Shaping a nanobody against an EthD family reductase

The starting design is a nanobody of 117 residues, and the model cannot place it with confidence on its target, an EthD family reductase from Spongiibacter. Every structure and binding outcome discussed here comes from computation, not measurement.

The target sequence is: MIKVSISYFRSDDGCFDHDYYLSTHIPMVKEVLGDVCVRCEIDKGMFGAKSEQQAEVVAAVQLYVTSVDDFNEKFSVAQKAIIRDIKNYTNIMPSMQFSEVVSL

The starting nanobody is: QVQLQESGGGLVEAGGSLRLSCLGSGLADRFYEVGWFRQAPGKEREFVASIETIFGSTNYADSVKGRFTISRDNAKNTVYLQMSSLKPEDTAVYYCAGLGLDGEAVWGQGTQVTVSS

Folding the sequences together gives this model.
């Protein structure tokens, strides 16, 4: 199983609209992926592990997908629309990584 | 404040190679697409190549396909244009440009590439 991790890191001028992300952006991404997305976990950053530490990741999504090729096939069709929607909820550029899930 | 700095231009013989670099502090954090454009004297600025900073998809003008390769190193905040099999018609000022989420393009100052016959 492959996991696609998309994270938004805290920055001095960073803003993030969690309501838009949850209600509009992520539903659009899930519709594009269809059955390729087996599971979706959406995170809102709370705080860091140290006293008074702010969350380093303000928001993240974990997409569990059937394969890298399946994800890329679906995502490439809608990639421009998905990227252009980012400005509607944040000025933070996402960080994206593919991982193999080695333990459940 | 993000500024783009081109380097690697110069004089080269036809058939030669050059690698251009585009350095921008926070380049991958600021821009979702970075590209190269060029302008010869008395001509309009034309697209050469681009790379998406999140997914790595590349695009090339037909005139440079197979000869030029665009790449990125996010750890170094740098986008590269590897130019090979250079021709006199490749002579131009080469500009790096970044497209941000706000829809605004940021341009570098340009670097001269001169290909002699």
């Amino acid at each position: 199983m492959i996991k696609v991790s998309i994270s938004y890191f805290r920055s001095d001028d960073g803003c993030f609209d969690h309501d838009y992300y949850l209600s509009t952006h992520i539903p659009m991404v899930k519709e594009v992926l269809g059955d390729v997305c087996v599971r979706c976990e959406i995170d809102k950053g709370m705080f860091g592990a140290k006293s008074e530490q702010q969350a380093e990741v303000v928001a993240a999504v974990q997409l569990y997908v059937t394969s890298v090729d399946d994800f890329n096939e679906k995502f490439s069709v809608a990639q421009k629309a998905i990227i252009r929607d980012i400005k509607n909820y944040t000025n933070i550029m996402p960080s994206m990584q593919f991982s193999e899930v080695v333990s459940l | 404040q993000v500024q783009l700095q081109e380097s690697g231009g110069g004089l080269v013989e036809a058939g030669g190679s050059l690698r251009l670099s585009c350095l921008g502090s926070g380049l991958a954090d600021r821009f979702y697409e970075v590209g190269w454009f060029r302008q010869a004297p008395g001509k309009e600025r034309e697209f050469v190549a681009s790379i998406e900073t999140i997914f790595g998809s590349t695009n090339y003008a037909d005139s440079v396909k197979g000869r030029f390769t665009i790449s990125r190193d996010n750890a170094k905040n740098t986008v590269y244009l590897q130019m090979s099999s250079l021709k006199p018609e490749d002579t131009a000022v080469y500009y790096c440009a970044g497209l941000g989420l706000d829809g605004e393009a940021v341009w570098g100052q340009g670097t001269q590439v001169t290909v002699s016959s």

Residues are numbered sequentially along each chain, without an antibody numbering scheme, and the nanobody's three binding loops are CDR1, CDR2 and CDR3. Each mutant is made from the best design so far, called the current lead, and is compared with it.

What happens with Tyr32Arg, in CDR1? The mutant ranks better and becomes the current lead. The tyrosine had no dependable position on the target, whereas the arginine lies against target Ile83 and Met93. Its long hydrocarbon stem may suit these nonpolar neighbours. Charge pairing is no obvious explanation, since it sits near the target's Arg84, which is also positive.

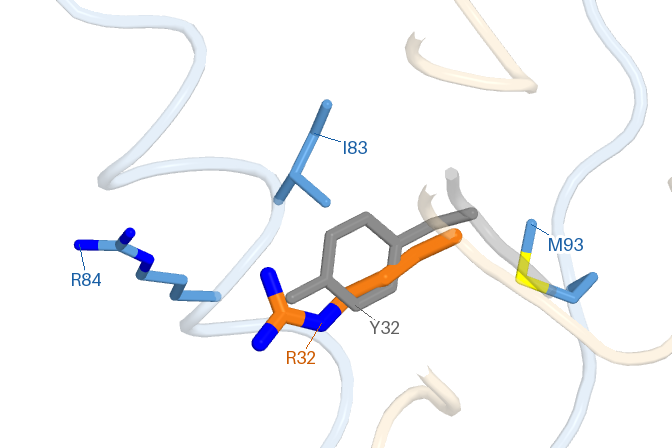
Tyr32Arg, with the old side chain in gray, the new one in orange, and target Ile83, Arg84 and Met93 in blue. Throughout, dashed lines are the polar contacts of just the one model drawn; only those that persist from model to model count as bonds in the text.

How does a smaller side chain fare in CDR2, with Phe55Val? Predicted binding is far weaker. In the current lead, the phenylalanine rests on target Phe75, Gln79, Ile83 and Met96, and with valine the nanobody has no reliable placement. This design seems to depend on the reach of the ring, so Phe55 stays.

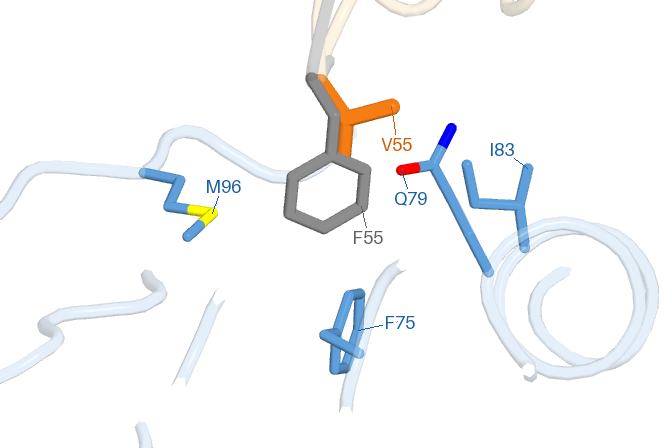
Phe55Val laid onto the earlier design's pose, beside target Phe75, Gln79, Ile83 and Met96.

What about Leu101Gln, in CDR3? It ranks far worse. The leucine nestles against target Ile86, Asn91 and Met93, where a helix gives way to a loop, and the mutant loses its defined pose. Glutamine is roughly similar in size but ends in a polar amide, which probably suits this largely nonpolar spot poorly.

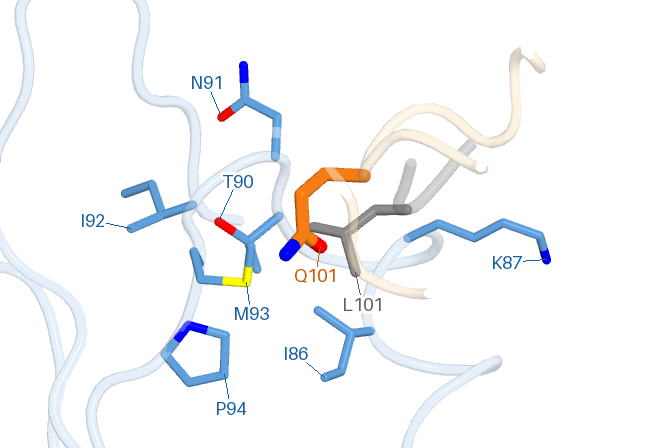
Leu101Gln among target residues including Ile86, Asn91 and Met93.

And a positive charge at the same position, Leu101Lys? This mutant is a far poorer predicted binder than the current lead. Leucine's contacts with target Ile86, Asn91 and Met93 give way to an uncertain placement. Lysine has a hydrocarbon stem, but it is unbranched, and its charged tip is likely costly to shield from water.

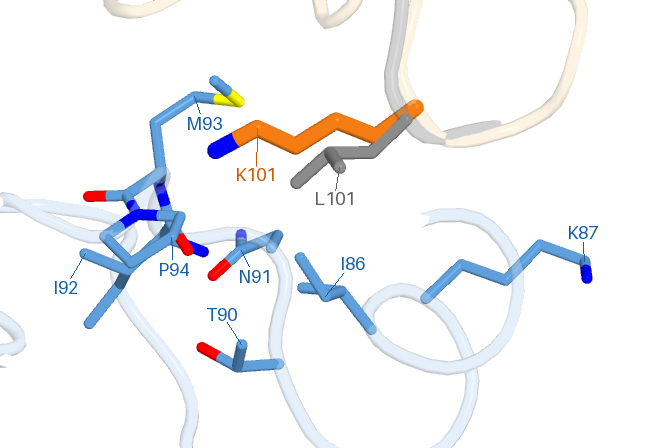
Leu101Lys laid onto the earlier design's pose, near target Ile86, Lys87, Asn91 and Met93.

What does Asn59Thr do in CDR2? The ranking hardly moves, and the mutation is not kept. Neither side chain holds a steady contact with the target. Elsewhere, binder Glu52 gains packing against target Ile83, and binder Ile54 against target Met96, but these additions bring no clear benefit.

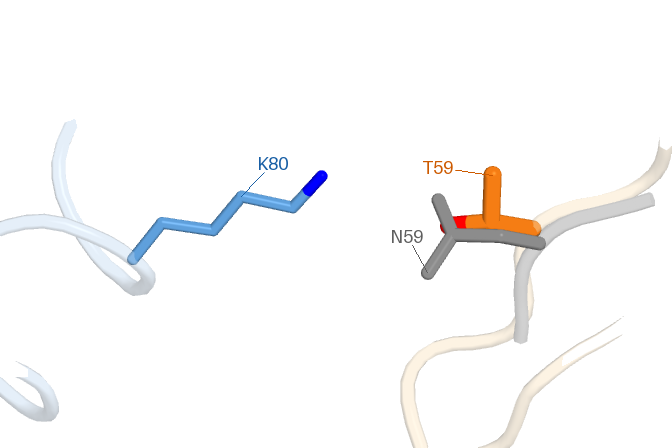
Asn59Thr, shown with target Lys80.

Suppose Glu52Val in CDR2 comes together with Leu101Ser in CDR3: what then? The pair is far inferior by the score. In the current lead, Glu52 makes a hydrogen bond to target Gln79 and Leu101 meets target Ile86, Asn91 and Met93, while the mutant cannot be placed reliably. Losing the leucine could be enough, given the earlier results, so the valine's own effect remains unknown.

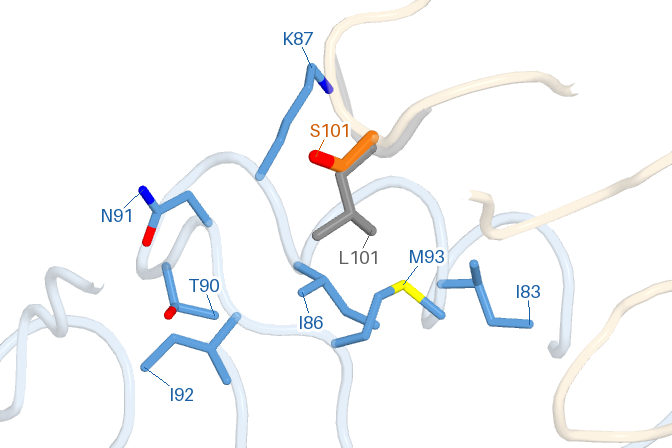
Leu101Ser laid onto the earlier design's pose, near target Ile83, Ile86, Asn91 and Met93.

How does the design respond to Phe31Val, in CDR1? Predicted binding is about the same, and the current lead stands. Both side chains only graze target Met93, so the ring appears to contribute little. The hydrogen bond from binder Glu52 to target Gln79 also disappears, at no evident cost.

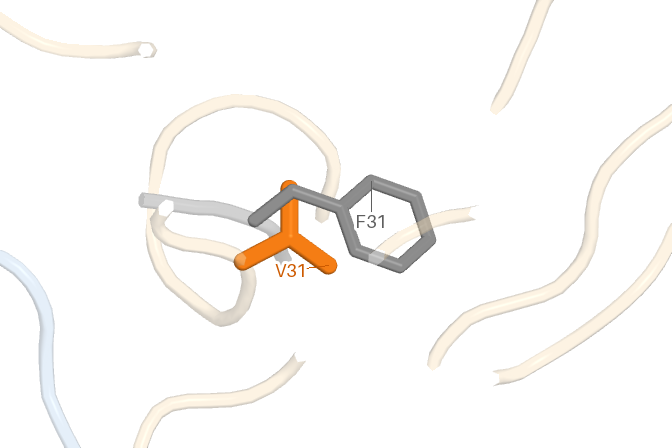
Phe31Val, with no target residue close enough to be drawn.

What comes of combining Ala28Glu in CDR1 with Glu52Leu in CDR2? This is a better predicted binder, and both mutations pass into the current lead. Position 28 just brushes target Met93 before and after. Position 52 trades its hydrogen bond to target Gln79 for packing against the same residue, while binder Arg32 loses its packing on target Met93. A nonpolar side chain along the target helix is a plausible source of the gain, but this mutant cannot separate the two mutations.

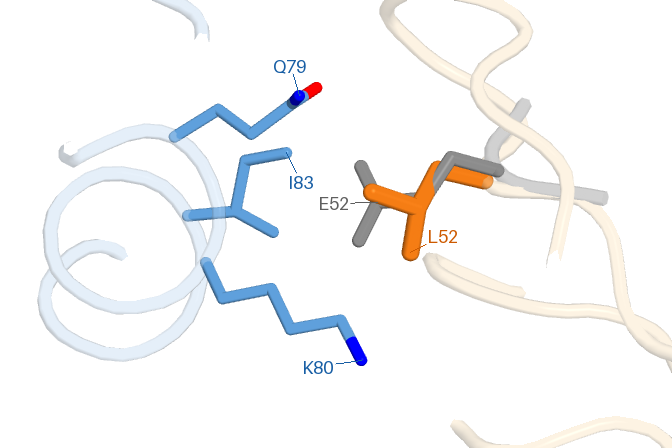
Glu52Leu beside target Gln79, Lys80 and Ile83.

Where do two CDR2 mutations, Ile54Pro and Asn59Val, leave the design? It ranks far worse, with no settled pose. Ile54 had been lying against target Ile83, Met93 and Pro94, whereas Asn59 scarcely reached target Lys80. Proline is the likelier cause, since it replaces a well-packed side chain and constrains the loop's backbone, though it is not tested alone.

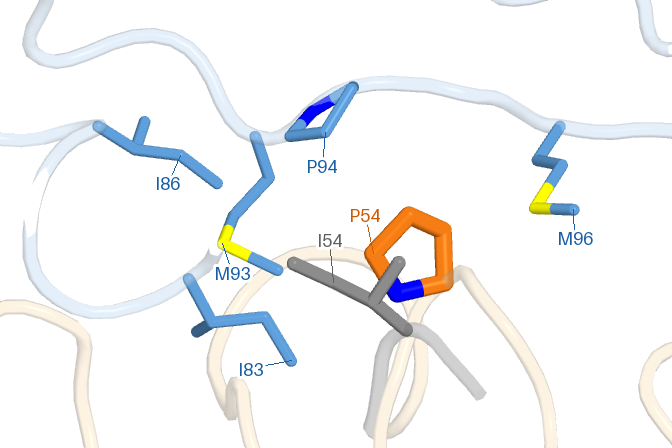
Ile54Pro with target Ile83, Ile86, Met93, Pro94 and Met96.

What if CDR1 takes both Glu28Ser and Arg32Leu? Predicted binding is weaker. Serine, like glutamate, only skims target Met93. Leucine keeps arginine's contact with target Ile83, adds target Met93 and removes the positive charge near target Arg84. All of that looks favorable, so the contacts do not explain the result.

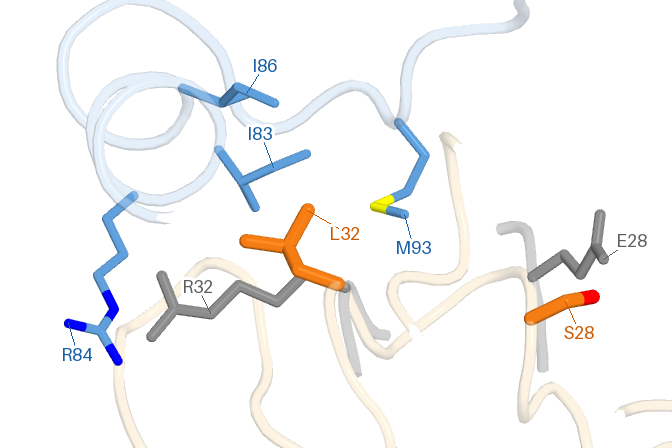
Arg32Leu and Glu28Ser with target Ile83, Arg84, Ile86 and Met93.

What does a negative charge in CDR2 bring, through Asn59Glu? The mutant is about level by the score and is not carried forward. A glancing contact with target Lys80 becomes a salt bridge. Opposite charges must give up some of their surrounding water to pair, and that cost may cancel the attraction here.

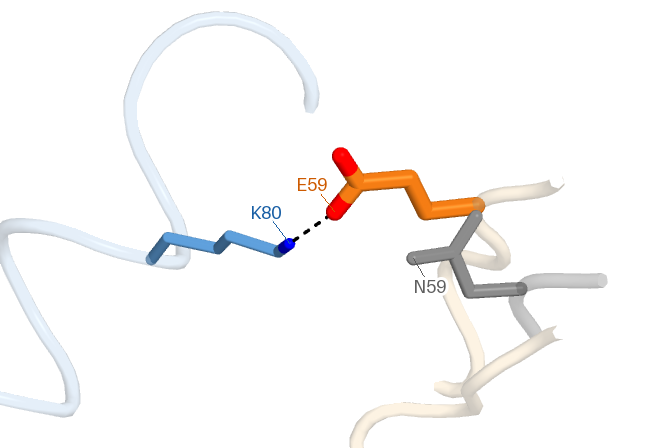
Asn59Glu beside target Lys80.

How about glutamates in both CDR1 and CDR3, with Arg32Glu and Leu101Glu? The result is a far poorer predicted binder. Arg32 had rested on target Ile83 and Leu101 on target Ile86, Asn91 and Met93, but now no convincing pose emerges. Glu32 might in principle attract target Arg84. Any such benefit could be swamped by putting a charge in the leucine's place, so the charge reversal cannot be judged separately.

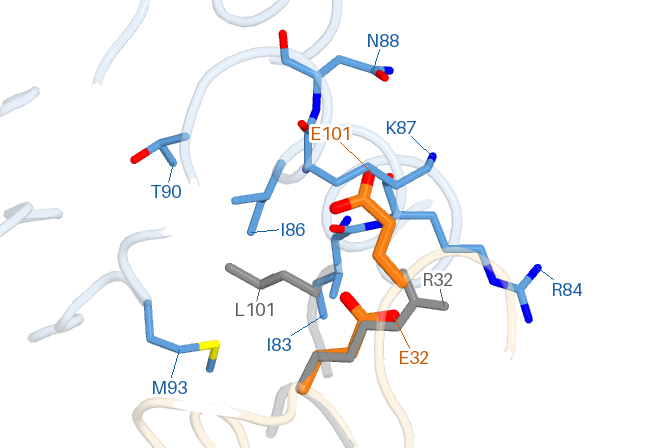
Leu101Glu and Arg32Glu laid onto the earlier design's pose, near target Ile83, Arg84, Ile86 and Met93.

What is the effect of Leu52Asn, in CDR2? It ranks far worse. Leucine packs against target Gln79, while asparagine makes only faint contact with target Gln79 and Ile83. The two side chains branch alike but differ sharply in polarity, which suggests that nonpolar surface matters at this position.

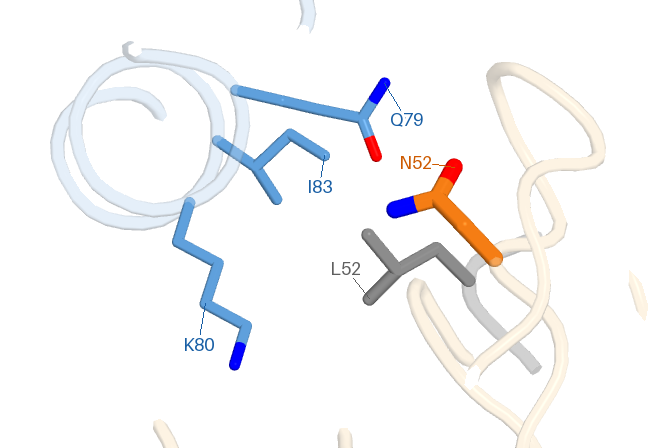
Leu52Asn beside target Gln79, Lys80 and Ile83.

How does the CDR2 mutation Phe55Val fare in the current lead? Predicted binding is stronger this time, and the valine is kept. It touches target Phe75 and Met96 just as the phenylalanine does, and neighbouring binder Ile54 gains a contact with target Met96. Only Ala28Glu and Glu52Leu distinguish this background from the one where the same mutation ranked far worse. Perhaps they steady the interface enough that the ring is no longer needed, letting a smaller residue fit more comfortably.

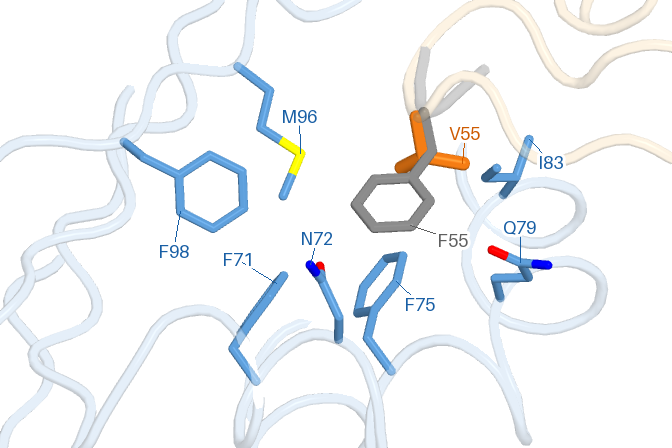
Phe55Val among target residues including Phe75, Gln79, Ile83 and Met96.

What follows from Thr58Ile in CDR2 together with Leu99Glu in CDR3? The mutant is superior by the score and becomes the current lead. Neither position has a lasting contact with the target, before or after, and binder Ile54 loses its contact with target Met96. The contacts leave this gain unexplained. An effect on loop shape is possible, but neither mutation can take the credit alone.

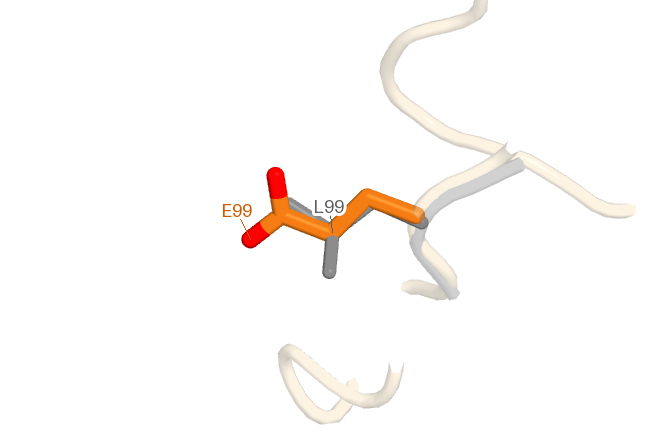
Leu99Glu, with no target residue near enough to be drawn.

And if CDR2 gets its original glutamate back, with Leu52Glu? Predicted binding is far weaker. Leucine now lies against both target Gln79 and Ile83, and glutamate retains only Ile83. A salt bridge from binder Glu33 to target Lys80 is also lost. New packing of binder Arg32 on target Met93 and binder Val55 on target Gln79 does not compensate. As with asparagine, a polar group seems ill suited to this face of the helix.

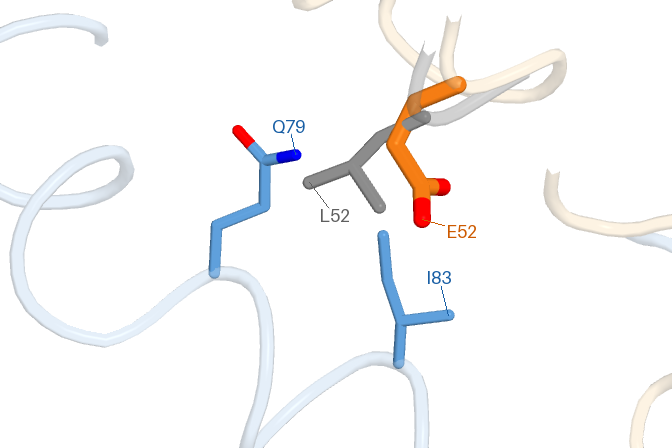
Leu52Glu beside target Gln79 and Ile83.

What does an aromatic ring do in CDR3, with Leu101Phe? This mutant is far inferior by the score. Leucine's fit against target Ile86, Asn91 and Met93 is replaced by no dependable pose at all. Phenylalanine is nonpolar too, but larger and flatter, so the site appears to select for size and shape as well as hydrophobicity.

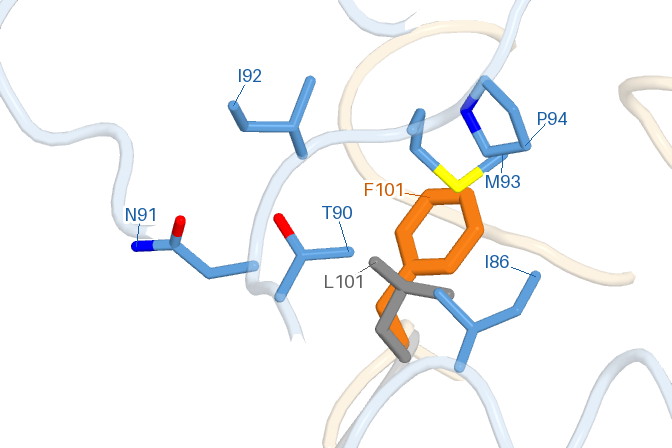
Leu101Phe laid onto the earlier design's pose, near target Ile86, Asn91 and Met93.

What about removing a charge from CDR3, with Glu104Ser? The ranking is essentially unchanged, and the current lead stays. Neither glutamate nor serine engages the target steadily, which fits a position with little part in the interface.

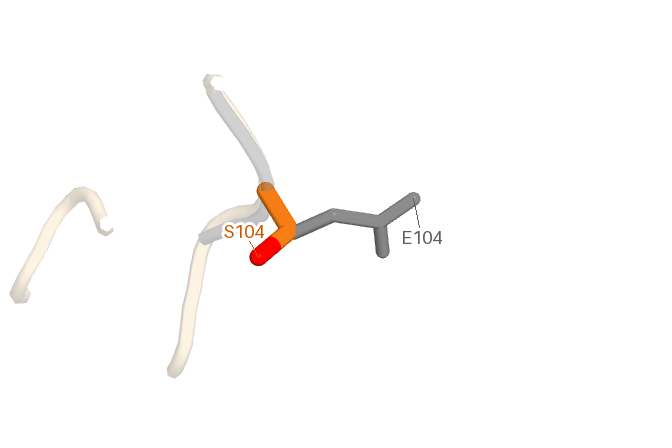
Glu104Ser, with no target residue close enough to be drawn.

The best design overall carries Ala28Glu, Tyr32Arg, Glu52Leu, Phe55Val, Thr58Ile and Leu99Glu. It ranks far better than the start, and its interface is predicted with moderate confidence.

Its sequence is: QVQLQESGGGLVEAGGSLRLSCLGSGLEDRFREVGWFRQAPGKEREFVASILTIVGSINYADSVKGRFTISRDNAKNTVYLQMSSLKPEDTAVYYCAGEGLDGEAVWGQGTQVTVSS

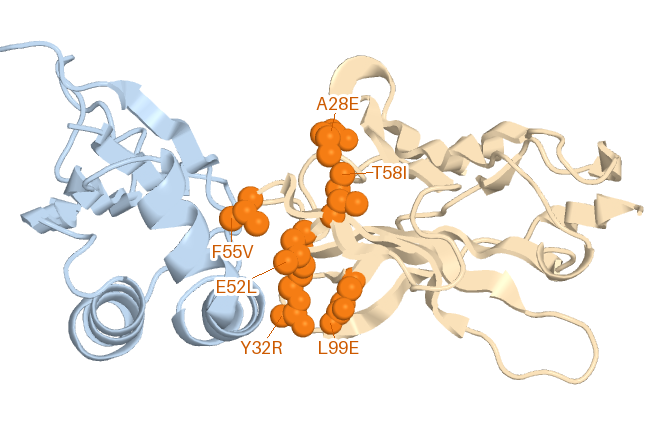
The whole final complex, with the target in pale blue, the binder in pale orange and the side chains that differ from the start as orange spheres.

So what does this target want from a binder? The predictions favor compact, branched, nonpolar side chains over its helical residues from Phe75 to Ile86 and the adjoining loop and strand. Binder Leu101 covers target Ile86, Asn91 and Met93. In CDR2, Leu52, Ile54 and Val55 gather around target Ile83, with Leu52 also reaching target Gln79, Ile54 reaching target Met93 and Pro94, and Val55 reaching target Phe75 and Met96. Valine is favored over phenylalanine at 55 only in the background with Glu28 and Leu52.

Around this core, binder Glu33 forms a salt bridge with target Lys80 and binder Ser57 a hydrogen bond with target Gln79, though neither is tested by mutation. Arginine is favored over tyrosine at binder position 32, where it lies along target Ile83 and Arg84 despite the like charge.

The predictions argue against polar, charged or bulky aromatic residues at binder position 101, against asparagine or glutamate at 52, and probably against proline at 54. The single mutations at 31, 59 and 104 make little difference, even when one adds a salt bridge. Above all, the predictions favor keeping the two leucines, at 52 and 101, seated against the target.